The target was the bacterial small ribosomal subunit protein uS8.

Target sequence: MSVTDPIADLLTRIRNAYGAMHSTVTVSPSRMREALLHILDEEGYISGFSKDGDNIVVDLKYHENKAVVAGLKRVSKPGRRIYVGVKSIPSVQNGLGICILSTSRGILEGKKAAEIGVGGELLCEIW

Starting nanobody (VHH), numbered sequentially along the chain: QVQLQESGGGLVQPGGSLRLSCAASGFTFSLSGMRWYRQAPGEEREFVAFIRWDGSRTNYADSVKGRFTISRDNGKNTLYLQMNSLKPEDTAVYFCVAIDLYHTKSWGQGTQVTVSS

The two are predicted to dock like this:
């Protein structure tokens, strides 16, 4: 387990839990992880999350026995950071997915970042 | 200084309907995801419904799906909850919740809904 990329760790745990058809997955808390989980929740990719002792329990979301999340991609990595300006924020899966950025205004979903007029580090994409 | 003021609660018979409103100020409402939570006596606060900042997506607790409808009017900075086919188990204080850009929840003071014969 690599602690050097907590975002990649979170995405991998979610991907593996969906692949195993689990109802939940437990992850370690951090501001970055919670911010990503808030966005996934708001965008309908998970059913929610809550603190349970020293951990976060993520409620995974299925529709007709199929994971709502089709894919997760770590884009910017500690060894190779990727930054985008407002006009370069990608349209994930032709608008069917989302991206998540780290910006001066916080951790934001791509469309919201564009609406606010900020770019930043392109953290990940979800579809 | 986020301000959220719920209204529209009251006493209603089972099977009845109520429409809750939440007037919002002190933040950019049109960029805020909005939620309704409820709390029955002696219980923890429970998620009821969510609506995305632009209104394009909604989500509901299983216990209210098909009976409750969340909506928003970004021109009036107002969040709504239409509650139909009310049951005694819907009795609770209902809270309007706003989520800021840093994902911090701001809560209203709540409005009481009581479903009783």
């Amino acid at each position: 387990m690599s602690v050097t990329d907590p975002i990649a760790d979170l995405l991998t745990r979610i991907r593996n839990a969906y692949g195993a058809m689990h109802s939940t997955v437990t992850v370690s808390p951090s501001r970055m992880r919670e911010a990503l989980l808030h966005i996934l929740d708001e965008e309908g990719y998970i059913s929610g999350f809550s603190k349970d002792g020293d951990n976060i329990v993520v409620d995974l979301k299925y529709h007709e026995n199929k994971a709502v999340v089709a894919g997760l991609k770590r884009v910017s990595k500690p060894g190779r950071r990727i930054y985008v300006g407002v006009k370069s924020i990608p349209s994930v899966q032709n608008g069917l997915g989302i991206c998540i950025l780290s910006t001066s205004r916080g951790i934001l979903e791509g469309k919201k970042a564009a609406e606010i007029g900020v770019g930043g580090e392109l953290l990940c994409e979800i579809w | 200084q986020v301000q959220l003021q719920e209204s529209g609660g009251g006493l209603v018979q089972p099977g009845g309907s109520l429409r809750l409103s939440c007037a919002a100020s002190g933040f950019t409402f049109s960029l805020s995801g909005m939620r309704w939570y409820r709390q029955a006596p002696g219980e923890e606060r429970e998620f009821v419904a969510f609506i995305r900042w632009d209104g394009s997506r909604t989500n509901y607790a299983d216990s209210v799906k098909g009976r409750f409808t969340i909506s928003r009017d970004n021109g009036k900075n107002t969040l709504y909850l239409q509650m139909n086919s009310l049951k005694p188990e819907d009795t609770a204080v209902y809270f309007c919740v706003a989520i800021d850009l840093y994902h911090t929840k701001s809560w209203g003071q709540g409005t009481q809904v009581t479903v009783s014969s």

All the structures and outcomes described here came from computation, and none was measured in an experiment.

The first design made the swap Thr28→Glu in CDR1, which was predicted to stabilize the complex. Threonine had made no lasting contact, whereas glutamate formed a salt bridge with the target's Arg105, so the gain probably came from placing a negative charge within reach of a positive one. The binder's Trp53 also picked up a contact with target Glu115. This design became the parent, the running best on which further swaps were made.

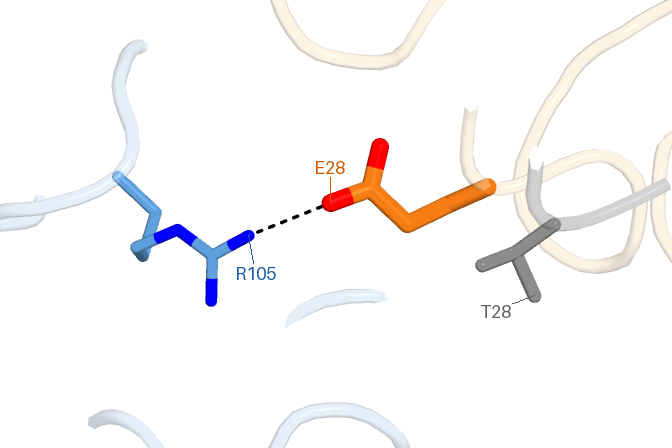
Thr28→Glu beside target Arg105, with the old side chain in gray, the new one in orange and the target in blue. The close-ups each come from a single predicted structure, whose polar contacts are dashed; a bond that most other predictions lack is treated as absent in the text.

Ile99→Thr in CDR3 was expected to help a great deal. Isoleucine had only grazed the target's His38 and Glu42, and threonine just brushed Glu42. Elsewhere, the binder's Tyr102 gained packing against target Gly106, while its His103 lost both the contact with target Ile39 and a hydrogen bond to the backbone of target Ile107. A small polar residue may have suited these polar surroundings, but the contacts did not explain so large a gain. Thr99 was carried forward.

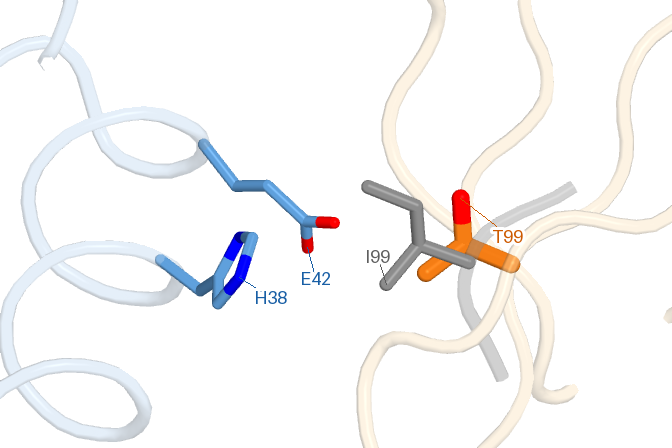
Ile99→Thr with target His38 and Glu42.

Next came His103→Tyr with Lys105→Glu, both in CDR3, and the pair was predicted to stabilize the complex. Histidine had rested against Ala35 and His38 on a target helix. Tyrosine kept those contacts, reached target Ile39 and restored the hydrogen bond to the Ile107 backbone. Binder position 105 made no persistent contact with either charge. The larger ring filling this site was the likelier explanation, although the swaps were not tested apart. Both joined the parent.

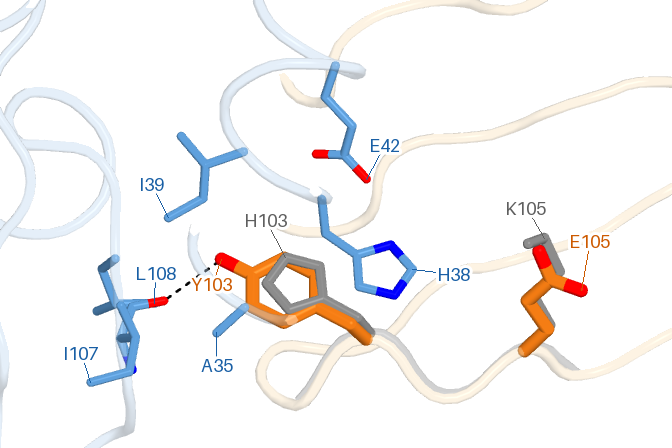
His103→Tyr and Lys105→Glu, with target Ala35, His38, Ile39 and Ile107 among the residues drawn.

Trp53→Val in CDR2 was predicted to destabilize the complex severely. Tryptophan had lain against the target's Lys111, Lys112 and Glu115, whose long side chains offer hydrocarbon surface despite their charged tips. The valine design could not be placed reliably on the target, presumably because so short a side chain could not cover that patch. The parent kept Trp53.

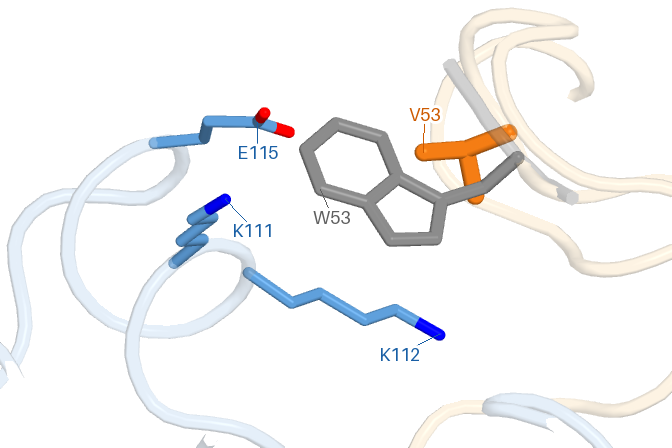
Trp53→Val with target Lys111, Lys112 and Glu115.

Combining Phe50→Tyr and Arg57→Thr in CDR2 was expected to hurt. Either ring at position 50 packed against target Glu42. The binder's Arg57, however, had lain along target Glu43 and hydrogen-bonded to the backbone of Glu42 and Glu43, and threonine held none of this. Those contacts may have outweighed the cost of an arginine near the target's positive Lys61. The binder's Arg35 also lost a salt bridge to Glu42 and its Tyr102 left target Gly106, though its Tyr103 gained contact with Glu42. Neither swap was kept.

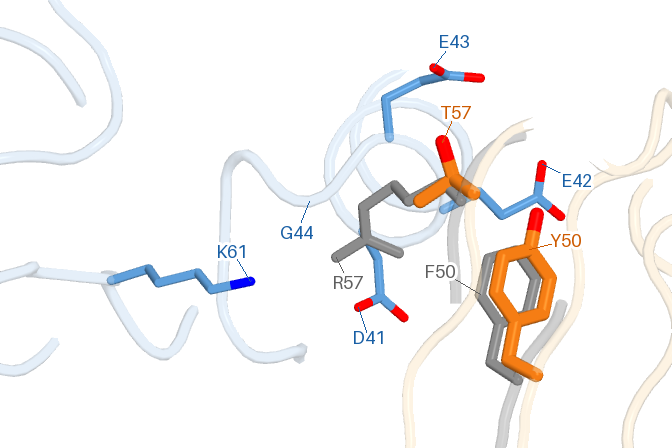
Phe50→Tyr and Arg57→Thr with target Asp41 through Gly44 and Lys61.

Pairing Phe50→Tyr with Leu101→Ile in CDR3 left predicted stability about the same. Tyrosine added a hydrogen bond to the backbone of target Glu42. Leucine had touched the target's Arg105, Leu108, Lys112 and Ile116, of which isoleucine retained only Arg105. The binder also lost the salt bridge from Arg35 to target Glu42, the hydrogen bond from Arg57 to target Glu43 and the packing of Tyr102 against target Arg105. Gains and losses may have cancelled, or the lost contacts may have mattered little. The parent stayed as it was.

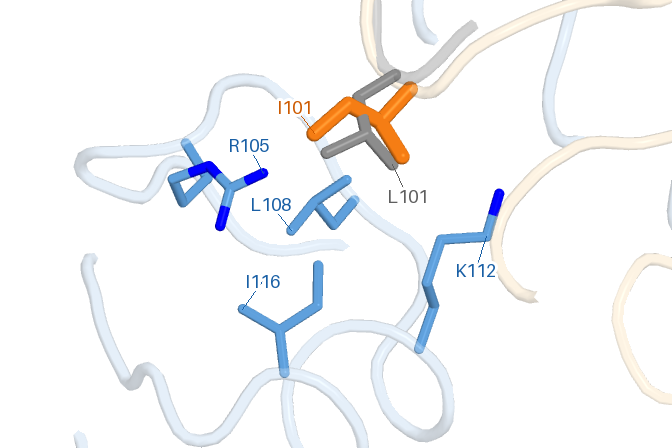
Leu101→Ile with target Arg105, Leu108, Lys112 and Ile116.

A design carrying Gly33→Ala in CDR1, along with Leu101→Ile and Tyr102→Leu in CDR3, was expected to help. Glycine had made no regular contact, while alanine set its methyl group against target Glu42. Both CDR3 positions loosened, with Ile101 only skimming the target's Arg105, Ile107, Leu108 and Lys112, and Leu102 just reaching Arg105. The binder's Arg35 again lost its bridge to target Glu42, and its Arg57 the bond to target Glu43. Alanine may have filled a small gap or stiffened the backbone, but no design isolated its effect. All three swaps went into the parent.

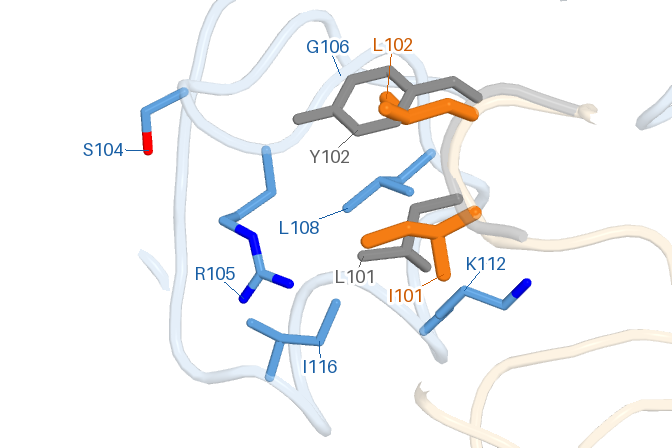
Leu101→Ile and Tyr102→Leu with target residues including Arg105, Gly106, Leu108, Lys112 and Ile116.

Arg35→Ser in CDR1 together with Tyr103→Ile was expected to hurt badly. In the parent, Arg35 had formed a salt bridge with target Asp41, and Tyr103 had covered the target's Ala35, His38 and Ile39. With the charge and the ring both gone, no dependable binding arrangement emerged. Either loss could have been responsible, and the design was dropped.

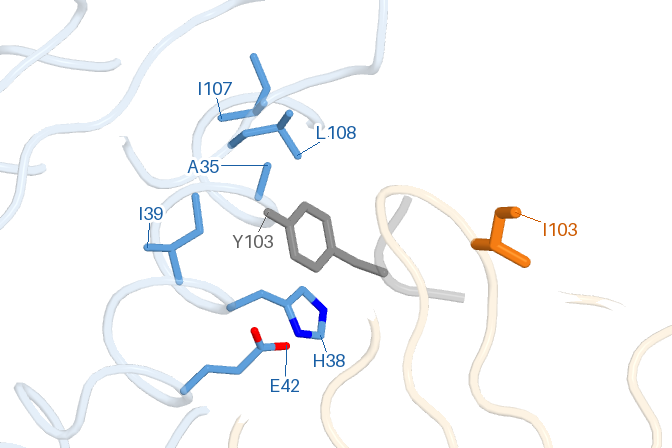
Tyr103→Ile laid onto the parent's pose, near target Ala35, His38, Ile39 and Ile107.

Leu31→His and Arg35→Glu, both in CDR1, were predicted to destabilize the complex strongly. The binder's Leu31 had packed against target Ile116 and used its backbone to hydrogen-bond with target Lys112. The new design had no clear placement, so its contacts could not be read. A glutamate facing target Asp41 would turn attraction into repulsion, a plausible cause, though the more polar histidine may have contributed. Both swaps were discarded.

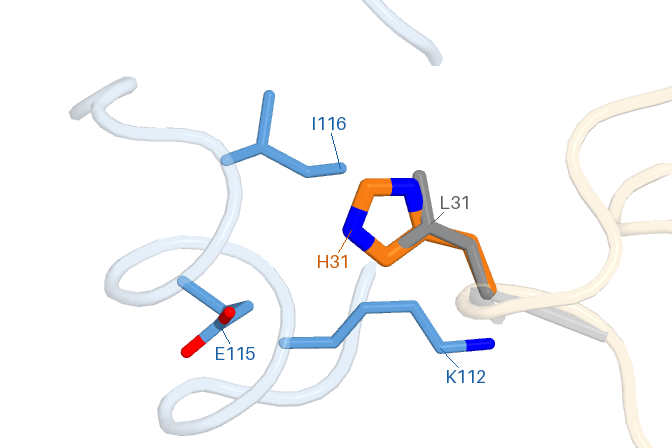
Leu31→His laid onto the parent's pose, with target Lys112, Glu115 and Ile116.

On its own, Arg52→Lys in CDR2 was expected to make little difference. Arginine had packed against target Glu43 and formed salt bridges with both Glu43 and Glu109. Lysine preserved the interactions with Glu43 and gave up Glu109, which suggested that a positive charge at Glu43 was the more valuable part. The parent retained arginine.

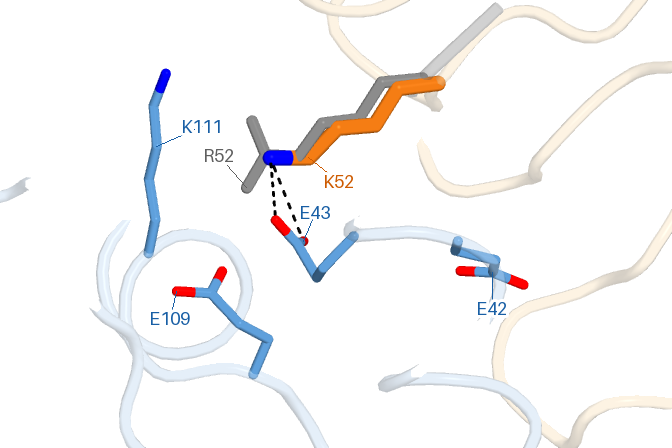
Arg52→Lys with target Glu42, Glu43, Glu109 and Lys111.

The swaps Arg52→Tyr and Arg57→Leu were predicted to destabilize the complex greatly. Tyrosine packed against the target's Glu42 and Glu43 and hydrogen-bonded to Glu43, but the salt bridges were gone. Leucine still touched Glu43, without arginine's hydrogen bond to the Glu42 backbone. Neutral contacts apparently could not replace positive charge along this acidic stretch, and the design was set aside.

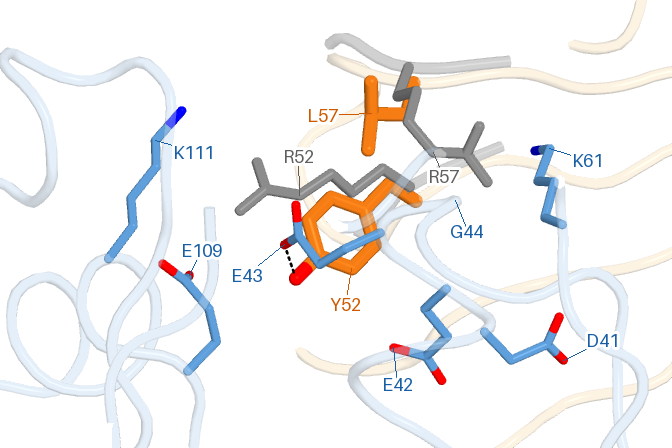
Arg52→Tyr and Arg57→Leu with target residues including Glu42, Glu43, Lys61 and Glu109.

When Phe50→Tyr was combined with Tyr103→Asn, the change was expected to hurt considerably. Tyr50 again hydrogen-bonded to the backbone of target Glu42. Asn103 touched only target His38, losing Ala35, Ile39 and the bond to the Ile107 backbone. Since Tyr50 had already appeared in a design with no net change, the small polar residue at 103 was the stronger suspect. The parent was unchanged.

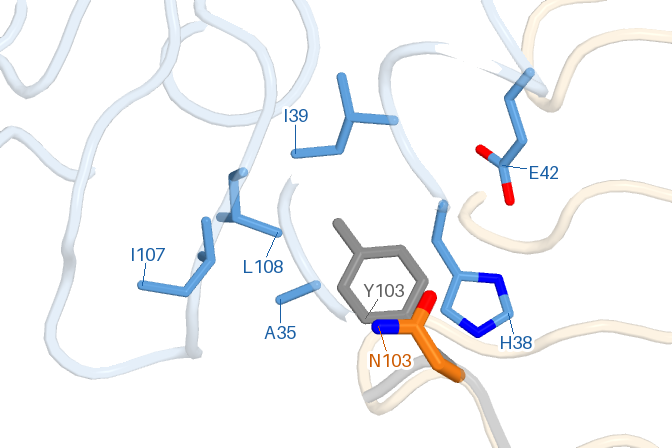
Tyr103→Asn with target Ala35, His38, Ile39, Glu42, Ile107 and Leu108.

Arg52→Tyr with Tyr103→Met was predicted to destabilize the complex sharply. No trustworthy pose was found for this design. It lacked the charge that had paired with the target's Glu43 and Glu109, and offered a flexible chain where a flat ring had met the helix. Both changes could have mattered, and neither was adopted.

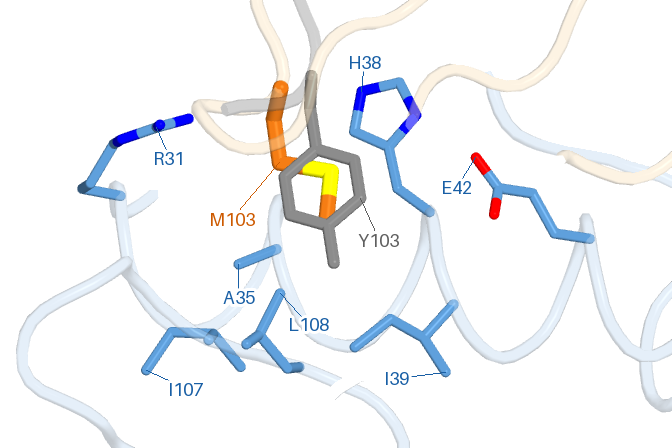
Tyr103→Met with target residues including Arg31, Ala35, His38, Ile39 and Ile107.

Taken together, Glu28→Tyr, Arg35→His and Arg57→Asn were expected to hurt a great deal. The original side chains had engaged the target's Arg105, Asp41 and Glu42 backbone, respectively, and without them the binder's position became uncertain. Removing so much complementary charge was a likely cause, but the blame could not be divided among the swaps. None was carried forward.

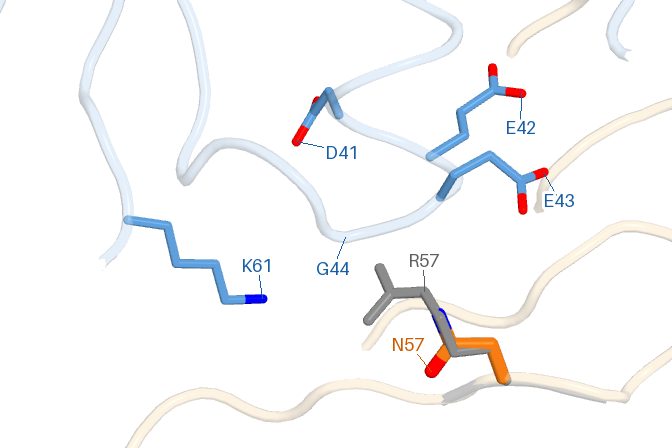
Arg57→Asn laid onto the parent's pose, with target Asp41 through Gly44 and Lys61.

With Glu28→Asp, predicted stability was essentially unchanged. Aspartate still formed the salt bridge with target Arg105, so the charge seemed to matter more than the side chain's length. Glu28 stayed in the parent.

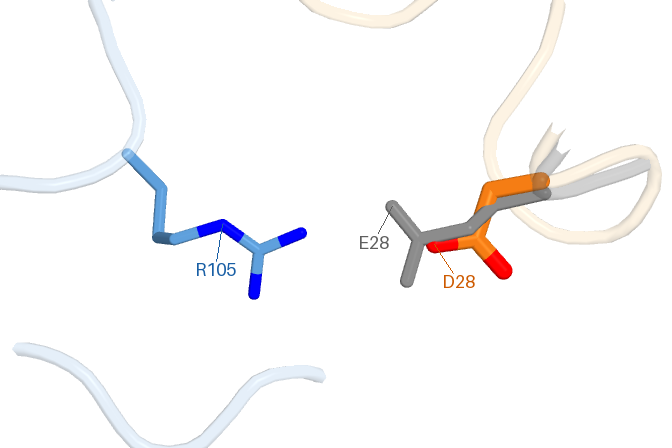
Glu28→Asp with target Arg105.

Tyr103→Arg was predicted to destabilize the complex by a wide margin. Arginine kept the contact with target His38 and the hydrogen bond to the Ile107 backbone, but lost the target's nonpolar Ala35 and Ile39. The binder's Ala33 also came away from target Glu42, and its Arg35 lost the bridge to target Asp41. This single swap suggested that the hydrogen bond was not enough without the ring's packing. Tyrosine was retained.

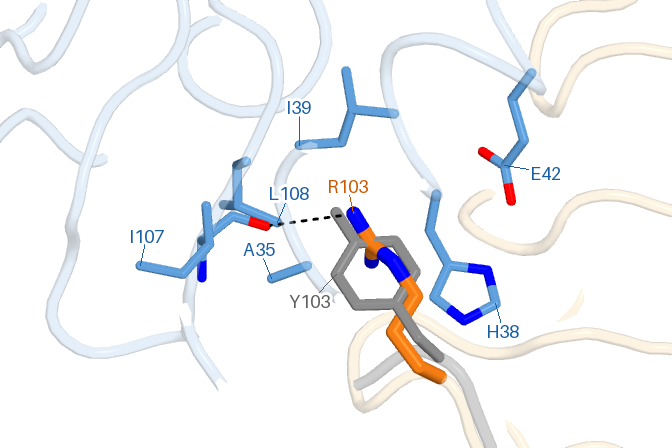
Tyr103→Arg with target Ala35, His38, Ile39, Glu42, Ile107 and Leu108.

The swap Phe50→His was expected to hurt. Histidine still lay against target Glu42, which even gained packing from the binder's Arg52 and a hydrogen bond from the backbone of its Trp53. The contacts therefore did not account for the result, although a larger, less polar ring may have fitted better. Phe50 remained.

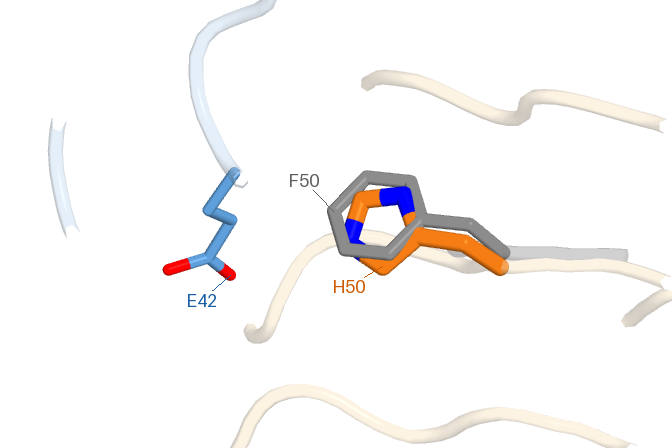
Phe50→His with target Glu42.

Arg52→Phe was expected to hurt severely. The ring packed against the target's Glu42 and Glu43 but could not form salt bridges with Glu43 or Glu109. Given that lysine had been tolerated and both tyrosine designs had fared poorly, positive charge looked like the requirement here. The swap was rejected.

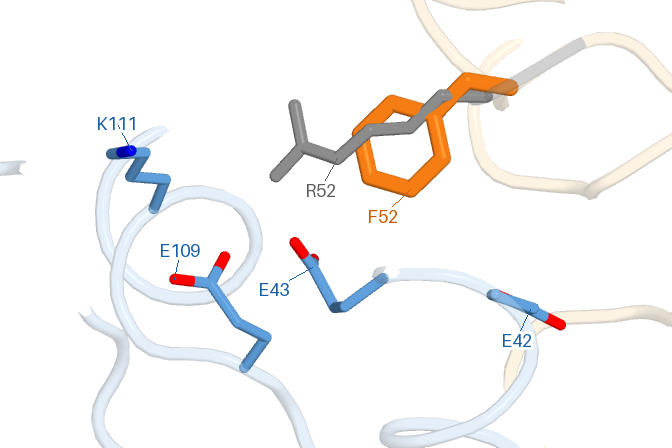
Arg52→Phe with target Glu42, Glu43, Glu109 and Lys111.

The best design overall carried Thr28→Glu, Gly33→Ala, Ile99→Thr, Leu101→Ile, Tyr102→Leu, His103→Tyr and Lys105→Glu. It was predicted to form a far more stable complex than the starting nanobody, with a confidently modelled interface.

Final sequence: QVQLQESGGGLVQPGGSLRLSCAASGFEFSLSAMRWYRQAPGEEREFVAFIRWDGSRTNYADSVKGRFTISRDNGKNTLYLQMNSLKPEDTAVYFCVATDILYTESWGQGTQVTVSS

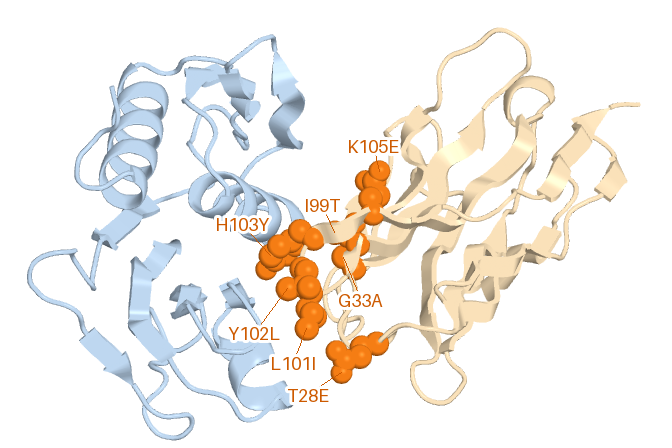
The whole final complex, with the target in pale blue, the binder in pale orange and the side chains that differ from the start as orange spheres.

Against this target, the predictions favored positive side chains facing the acidic run of Asp41, Glu42 and Glu43: arginine at binder positions 35 and 57, and arginine or lysine at 52. The evidence was cleanest at 52, since 35 and 57 changed only alongside other swaps. They also favored aromatic packing, with Tyr103 on the target's Ala35, His38 and Ile39, Trp53 across its Lys111, Lys112 and Glu115, and Phe50 against its Glu42. Either acidic residue at binder position 28 suited target Arg105.

Threonine was strongly preferred to isoleucine at binder position 99, for unclear reasons. The binder's Leu31 and Ala33 added nonpolar contacts whose separate worth was untested, while close packing at 101 and 102 seemed dispensable. The changes to avoid, by these predictions, were neutralizing or reversing the positive charges, shrinking Trp53, putting histidine at 50 and replacing Tyr103 with a nonaromatic side chain.